Shaping a minibinder against an HMA domain

Target sequence: MAPLENIETLSLPVLGMTCAACAGSVESIIGSQPGVNKAEVNYATQSVKILFRPDQVQPTTFQKAVQSIGYDLILDTESGKEKQSP

Starting binder sequence: SVSLDDVRTLLNAMPGMLRDIERFIREVKSMPSRRKIRELRGSLRAIRRILRKLERYDRELDSPRIKRYIRELRRIIRRLERMLREEEAASN

The target comes from an HMA domain-containing protein of Pedobacter antarcticus, and the binder is a 92-residue minibinder. The site includes a target helix running through Ala21, Cys22, Ser25, Ser28 and Ile29, another carrying Ala65, Ser68 and Ile69, and loop residues such as Cys19 and Tyr71. Two binder helices face it.

All structures and binding outcomes here are computed, with nothing measured in a laboratory. Each candidate changes residues in the parent, the best binder so far, and is compared with it.

Is complex formation favoured or disfavoured by changing isoleucine 21 to methionine? The isoleucine, in the binder's first helix, has no lasting contact with the target.

Prediction: Favoured, and this candidate becomes the parent. Met21 also stays clear of the target, so contacts do not explain the gain. A more flexible side chain might alter the binder's internal packing.

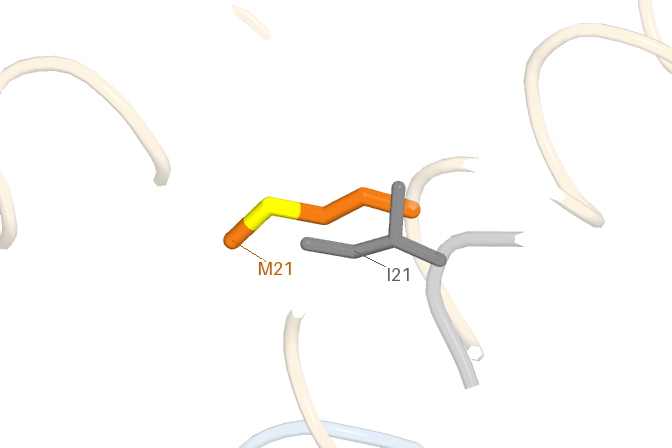
Isoleucine 21 to methionine, with the old side chain gray and the new one orange; target residues, blue in these close-ups, are too distant to draw. In every panel, a dashed line is a polar contact in that particular model; the discussion ignores those that don't recur across predictions.

What is the net effect of changing glutamate 39 to aspartate and arginine 49 to lysine, both in the second helix? Glu39 rests against target Cys19 and hydrogen-bonds to the Ala20 backbone. Arg49 meets target Gly70 and hydrogen-bonds to the Ile69 backbone.

Prediction: A large net loss in binding. The model finds no reliable placement for the binder. Both changes preserve charge but shorten the side chain, so reach may matter at either position.

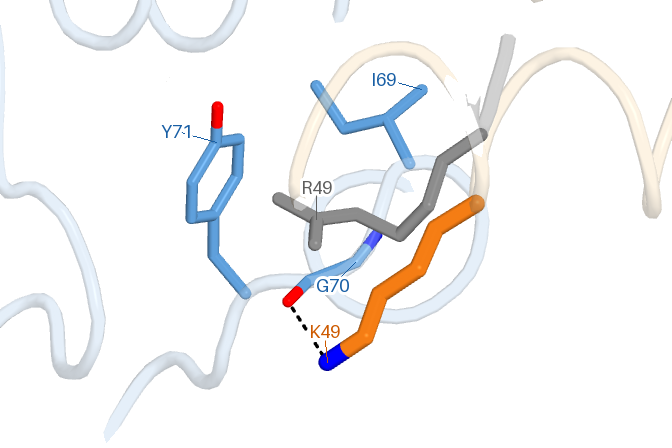
Arginine 49 to lysine beside target Ile69, Gly70 and Tyr71.

If the parent acquired glutamate 39 to leucine and lysine 53 to leucine, which way would binding move? Glu39 meets target Cys19 and Ala20, while Lys53, further along the second helix, hydrogen-bonds to the target's Ser68 backbone.

Prediction: Sharply downward, most likely, with no dependable binding arrangement. Leucine side chains can make neither hydrogen bond, though the two changes cannot be judged separately.

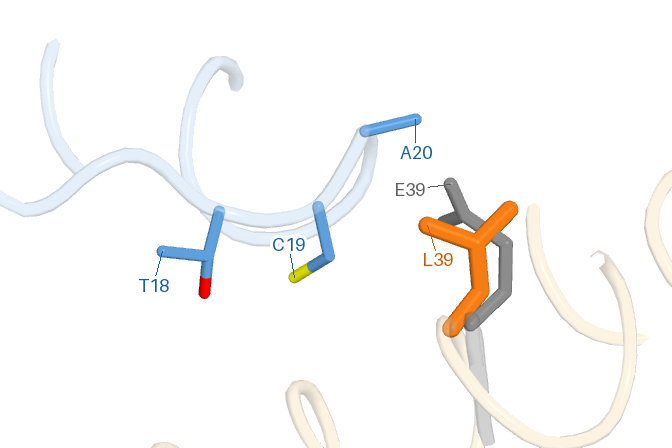
Glutamate 39 to leucine, laid onto the parent's pose, near target Thr18, Cys19 and Ala20.

Is the complex favoured by changing alanine 13 to proline, methionine 17 to valine and phenylalanine 24 to tyrosine? In this stretch of the first helix, Ala13 touches target Ser28 and Ile29, Met17 touches Ser25, Ile29 and Ile69, and Phe24 touches Ala21.

Prediction: Strongly disfavoured, and the binder's position becomes uncertain. Proline disrupts helical hydrogen bonding and valine lacks methionine's reach, but any of the three changes could be responsible.

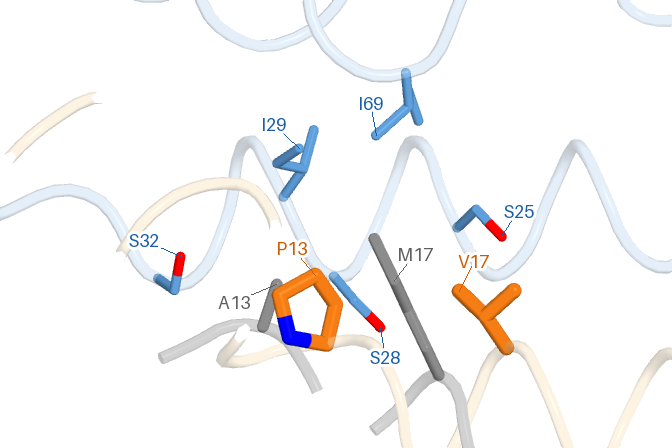
Methionine 17 to valine and alanine 13 to proline, facing target Ser25, Ser28, Ile29, Ser32 and Ile69.

What is the net effect of threonine 9 to phenylalanine, alanine 46 to glutamate and lysine 53 to phenylalanine? Thr9, in the first helix, lies against target Ile29 and Ala65. Ala46, in the second, grazes target Cys22 and Tyr71, and Lys53 bonds to the Ser68 backbone.

Prediction: A net gain in binding, and all three changes carry forward. Phe9 spreads across target Ile29, Gln33, Thr61, Lys64 and Ala65. Glu46 lies against Ala21 and Cys22 and hydrogen-bonds to Ser25 and Tyr71. Phe53 trades a hydrogen bond for packing against Ser68 and Ile69.

Elsewhere, binder Asp6 meets target Ser68, Met17 gives up Ile29 and Ile69 while settling against Ser28, and Phe24 leaves Ala21. Broader packing and new hydrogen bonds plausibly outweigh the losses, but the credit belongs to the set.

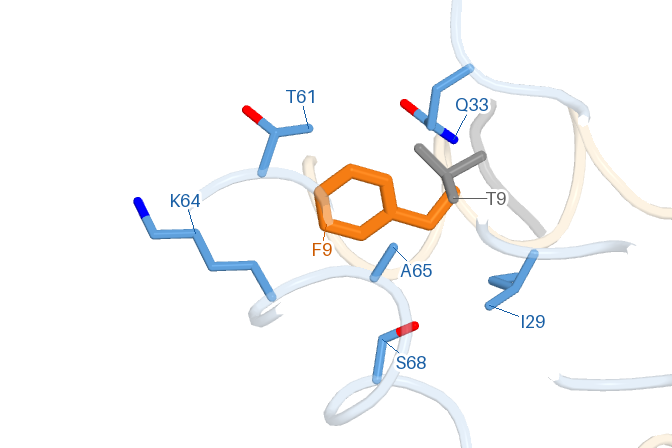
Threonine 9 to phenylalanine among target Ile29, Gln33, Thr61, Lys64, Ala65 and Ser68.

If the parent took on glycine 16 to proline and glutamate 46 to leucine, where would binding go? Gly16, in the first helix, brushes target Ser28. Glu46 touches target Ala21 and Cys22 and bonds to Ser25 and Tyr71.

Prediction: Steeply downward, most likely, leaving no convincing complex. Proline may bend the helix, and leucine cannot accept hydrogen bonds from the target's hydroxyl groups. Either could be enough.

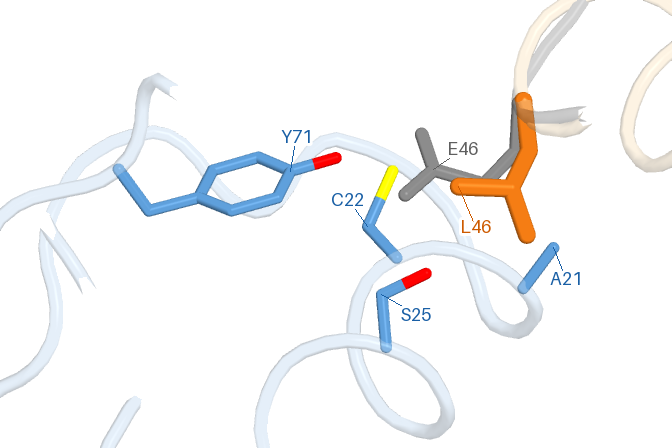
Glutamate 46 to leucine, laid onto the parent's pose, beside target Ala21, Cys22, Ser25 and Tyr71.

Do phenylalanine 9 to valine and arginine 49 to tyrosine favour or disfavour the complex? Phe9 covers the target patch around Ile29 and Ala65. Arg49 now lies along target Tyr71, hydrogen-bonding to it and to the Ile69 backbone.

Prediction: Heavily disfavoured, with no trustworthy placement. Valine is probably too small to cover the patch, and tyrosine is unlikely to reproduce arginine's bonds. Their separate costs are unknown.

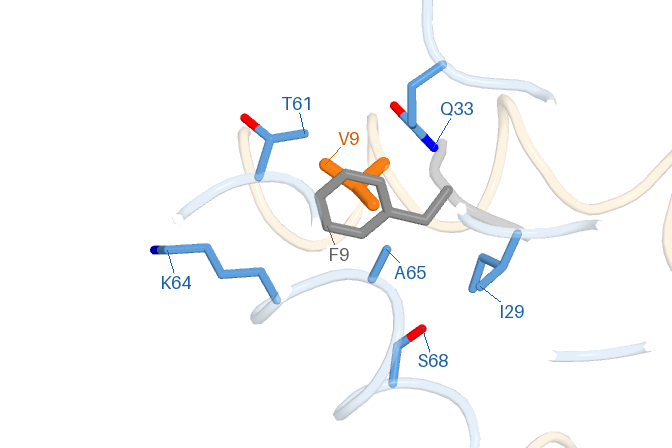
Phenylalanine 9 to valine near target Ile29, Gln33, Thr61, Lys64, Ala65 and Ser68.

What net effect follows from aspartate 6 to asparagine, alanine 13 to leucine and phenylalanine 53 to tyrosine? Asp6, early in the first helix, touches target Ser68. Ala13 sits against Ser28 and Ile29, and Phe53 against Ser68 and Ile69.

Prediction: A large net loss in binding, and the model cannot settle on a complex. Leucine may crowd the target helix, although the lost charge or added hydroxyl could also contribute.

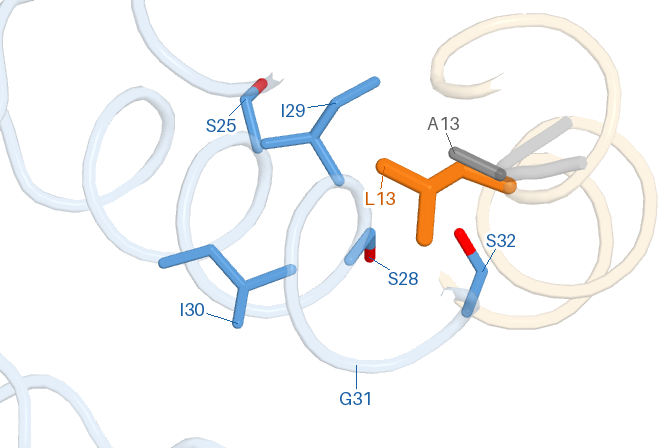
Alanine 13 to leucine, laid onto the parent's pose, facing target Ser25 and Ser28 through Ser32.

Suppose the only change is phenylalanine 24 to tyrosine. Which way would binding move? In this parent, Phe24 has no persistent target contact.

Prediction: Far downward, most likely, with the binding arrangement left in doubt. Target contacts offer no explanation. The extra hydroxyl might fit poorly among the binder's own side chains.

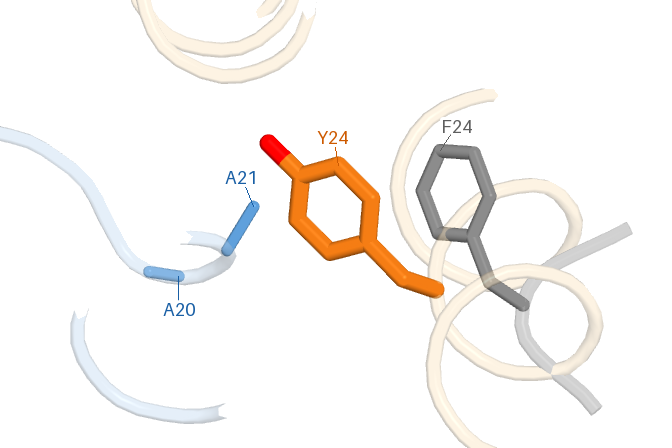
Phenylalanine 24 to tyrosine, shown with target Ala20 and Ala21.

Is complex formation favoured or disfavoured by alanine 13 to valine alone? The alanine's methyl group nestles against target Ser28 and Ile29.

Prediction: Strongly disfavoured, and no reliable complex emerges. The helices probably approach too closely here for a branched side chain. That also fits the losses in candidates carrying proline or leucine at this position.

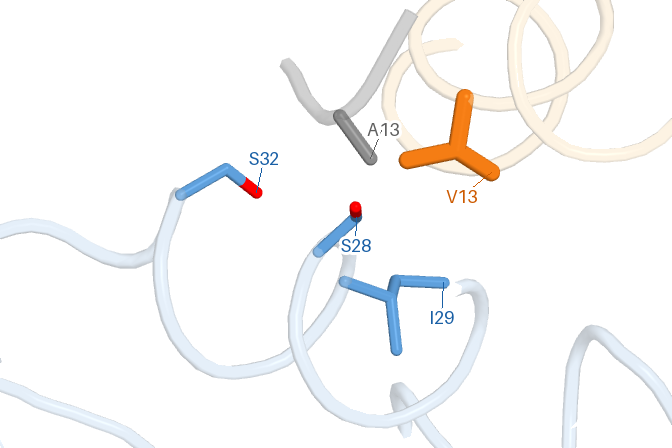
Alanine 13 to valine opposite target Ser28, Ile29 and Ser32.

What is the net effect of pairing phenylalanine 24 to tyrosine with isoleucine 47 to alanine? Neither Phe24 nor Ile47, in the second helix, keeps in contact with the target.

Prediction: A net gain in binding, and this candidate becomes the parent. Neither new residue engages the target steadily. Since Tyr24 alone brings a large predicted loss, Ala47 makes the difference in its presence, perhaps by freeing room inside the binder. Ala47 is not tested by itself.

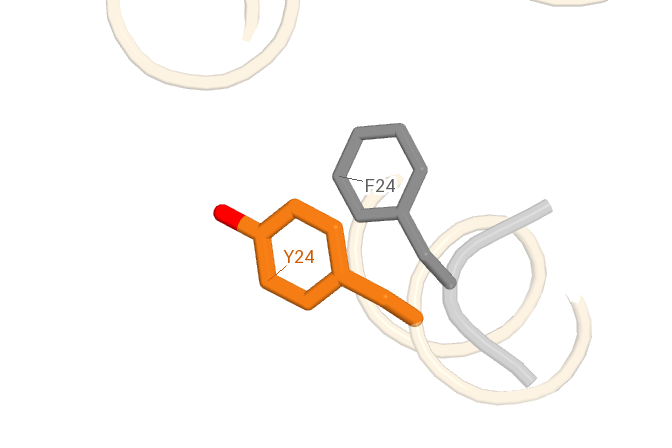
Phenylalanine 24 to tyrosine, with no target residue near enough to draw.

If the parent acquired glutamate 46 to phenylalanine, which direction would binding take? Glu46 fits against target Ala21, Cys22 and Tyr71, with hydrogen bonds to Ser25 and Tyr71.

Prediction: Sharply downward, most likely, without a credible placement. The ring adds bulk but cannot replace the carboxylate as a partner for the target's hydroxyls, which probably explains the loss.

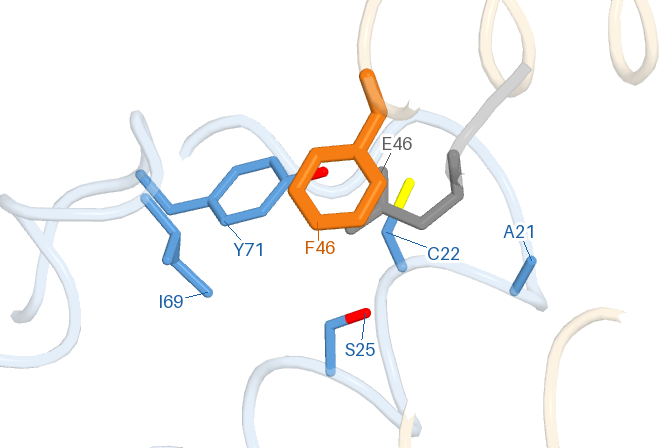
Glutamate 46 to phenylalanine among target Ala21, Cys22, Ser25, Ile69 and Tyr71.

Does arginine 49 to phenylalanine favour or disfavour the complex? Arg49 rests on target Tyr71 and hydrogen-bonds to both that residue and the Ile69 backbone.

Prediction: Heavily disfavoured. Phe49 lies against Ile69 and Tyr71, but the hydrogen bonds are gone. Arginine's long reach and multiple hydrogen-bond donors seem to matter, consistent with the losses in candidates containing lysine or tyrosine here.

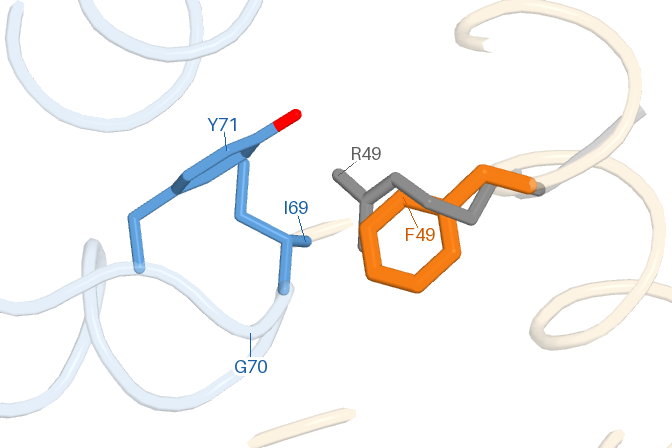
Arginine 49 to phenylalanine beside target Ile69, Gly70 and Tyr71.

What is the net effect of serine 43 to alanine? This second-helix serine only skims target Ala21.

Prediction: Essentially no net effect, so the parent stays. Ala43 makes the same glancing contact, suggesting that the serine hydroxyl contributes little.

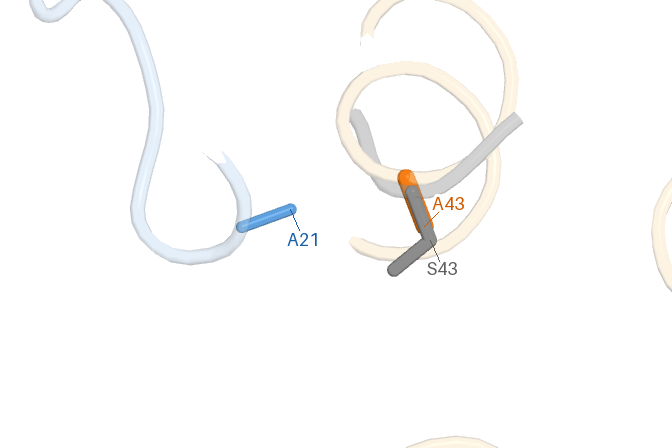
Serine 43 to alanine next to target Ala21.

Were the parent to acquire alanine 13 to valine, aspartate 20 to tyrosine and glutamate 39 to isoleucine, where would binding go? Ala13 abuts target Ser28 and Ile29. Asp20, in the first helix, now just brushes Ser28, and Glu39 only grazes Ala20.

Prediction: Far downward, most likely, with no clear binding arrangement. Val13 alone gives a similar result in the earlier parent, so this says little about the other two changes.

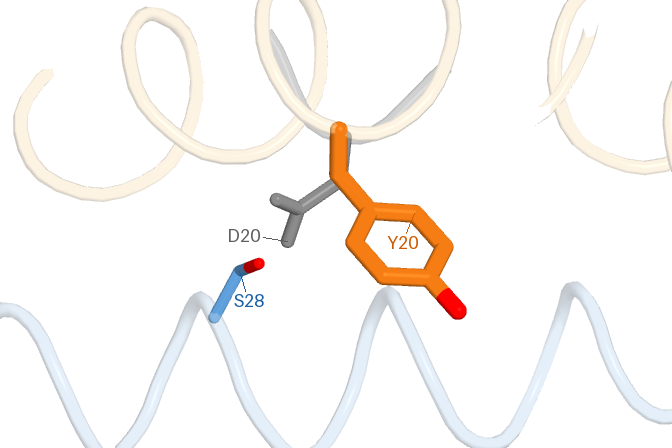
Aspartate 20 to tyrosine, laid onto the parent's pose, near target Ser28.

Is complex formation favoured or disfavoured by glutamate 46 to valine? Glu46 links target Ser25 and Tyr71 through hydrogen bonds while touching Ala21 and Cys22.

Prediction: Strongly disfavoured. Val46 keeps only the Cys22 contact, and a new hydrogen bond from binder Arg45 to target Thr18 does not compensate. Losses with valine, phenylalanine and the leucine-containing candidate suggest that glutamate's hydrogen bonds are worth more here than a nonpolar surface.

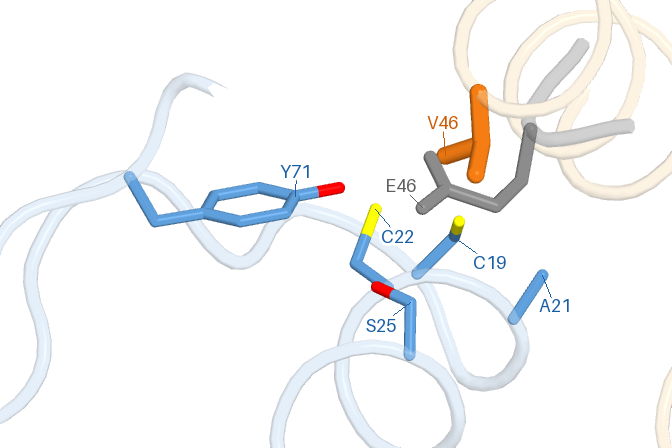
Glutamate 46 to valine near target Cys19, Ala21, Cys22, Ser25 and Tyr71.

The best design overall carries Phe9, Met21, Tyr24, Glu46, Ala47 and Phe53. It is predicted to bind far better than the start, with a confidently modelled interface.

Final binder sequence: SVSLDDVRFLLNAMPGMLRDMERYIREVKSMPSRRKIRELRGSLREARRILRFLERYDRELDSPRIKRYIRELRRIIRRLERMLREEEAASN

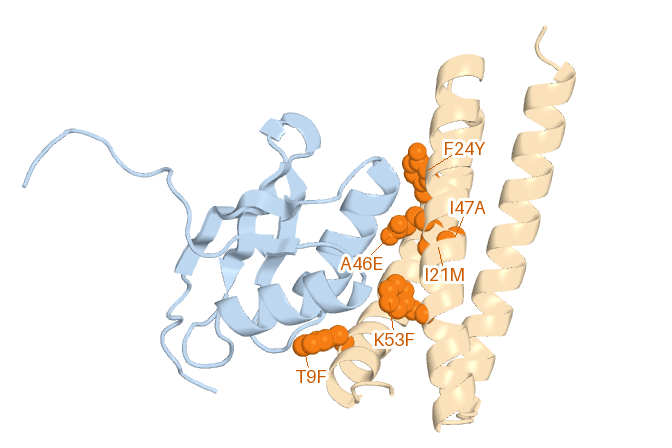
The final complex, with the target pale blue, the binder pale orange and side chains that differ from the start as orange spheres.

For this target, the predictions favour hydrogen-bonding side chains around its Tyr71: glutamate at binder position 46, bridging Ser25 and Tyr71, and arginine at 49, reaching Tyr71 and the Ile69 backbone. They favour a small alanine at 13, against target Ser28 and Ile29. Phenylalanines at 9, over the Ile29 and Ala65 patch, and at 53, against Ser68 and Ile69, are supported as part of a combined change. Binder Asp6, Met17 and Ile50 complete the interface, against target Ser68, Ser25 and Ser28, and Ile69 respectively.

The predictions argue against extra bulk at 13, nonpolar replacements for Glu46 or Arg49 and, less directly, proline in the first helix. Position 43 accepts serine or alanine. Away from the interface, they favour methionine at 21, and tyrosine at 24 only when paired with alanine at 47.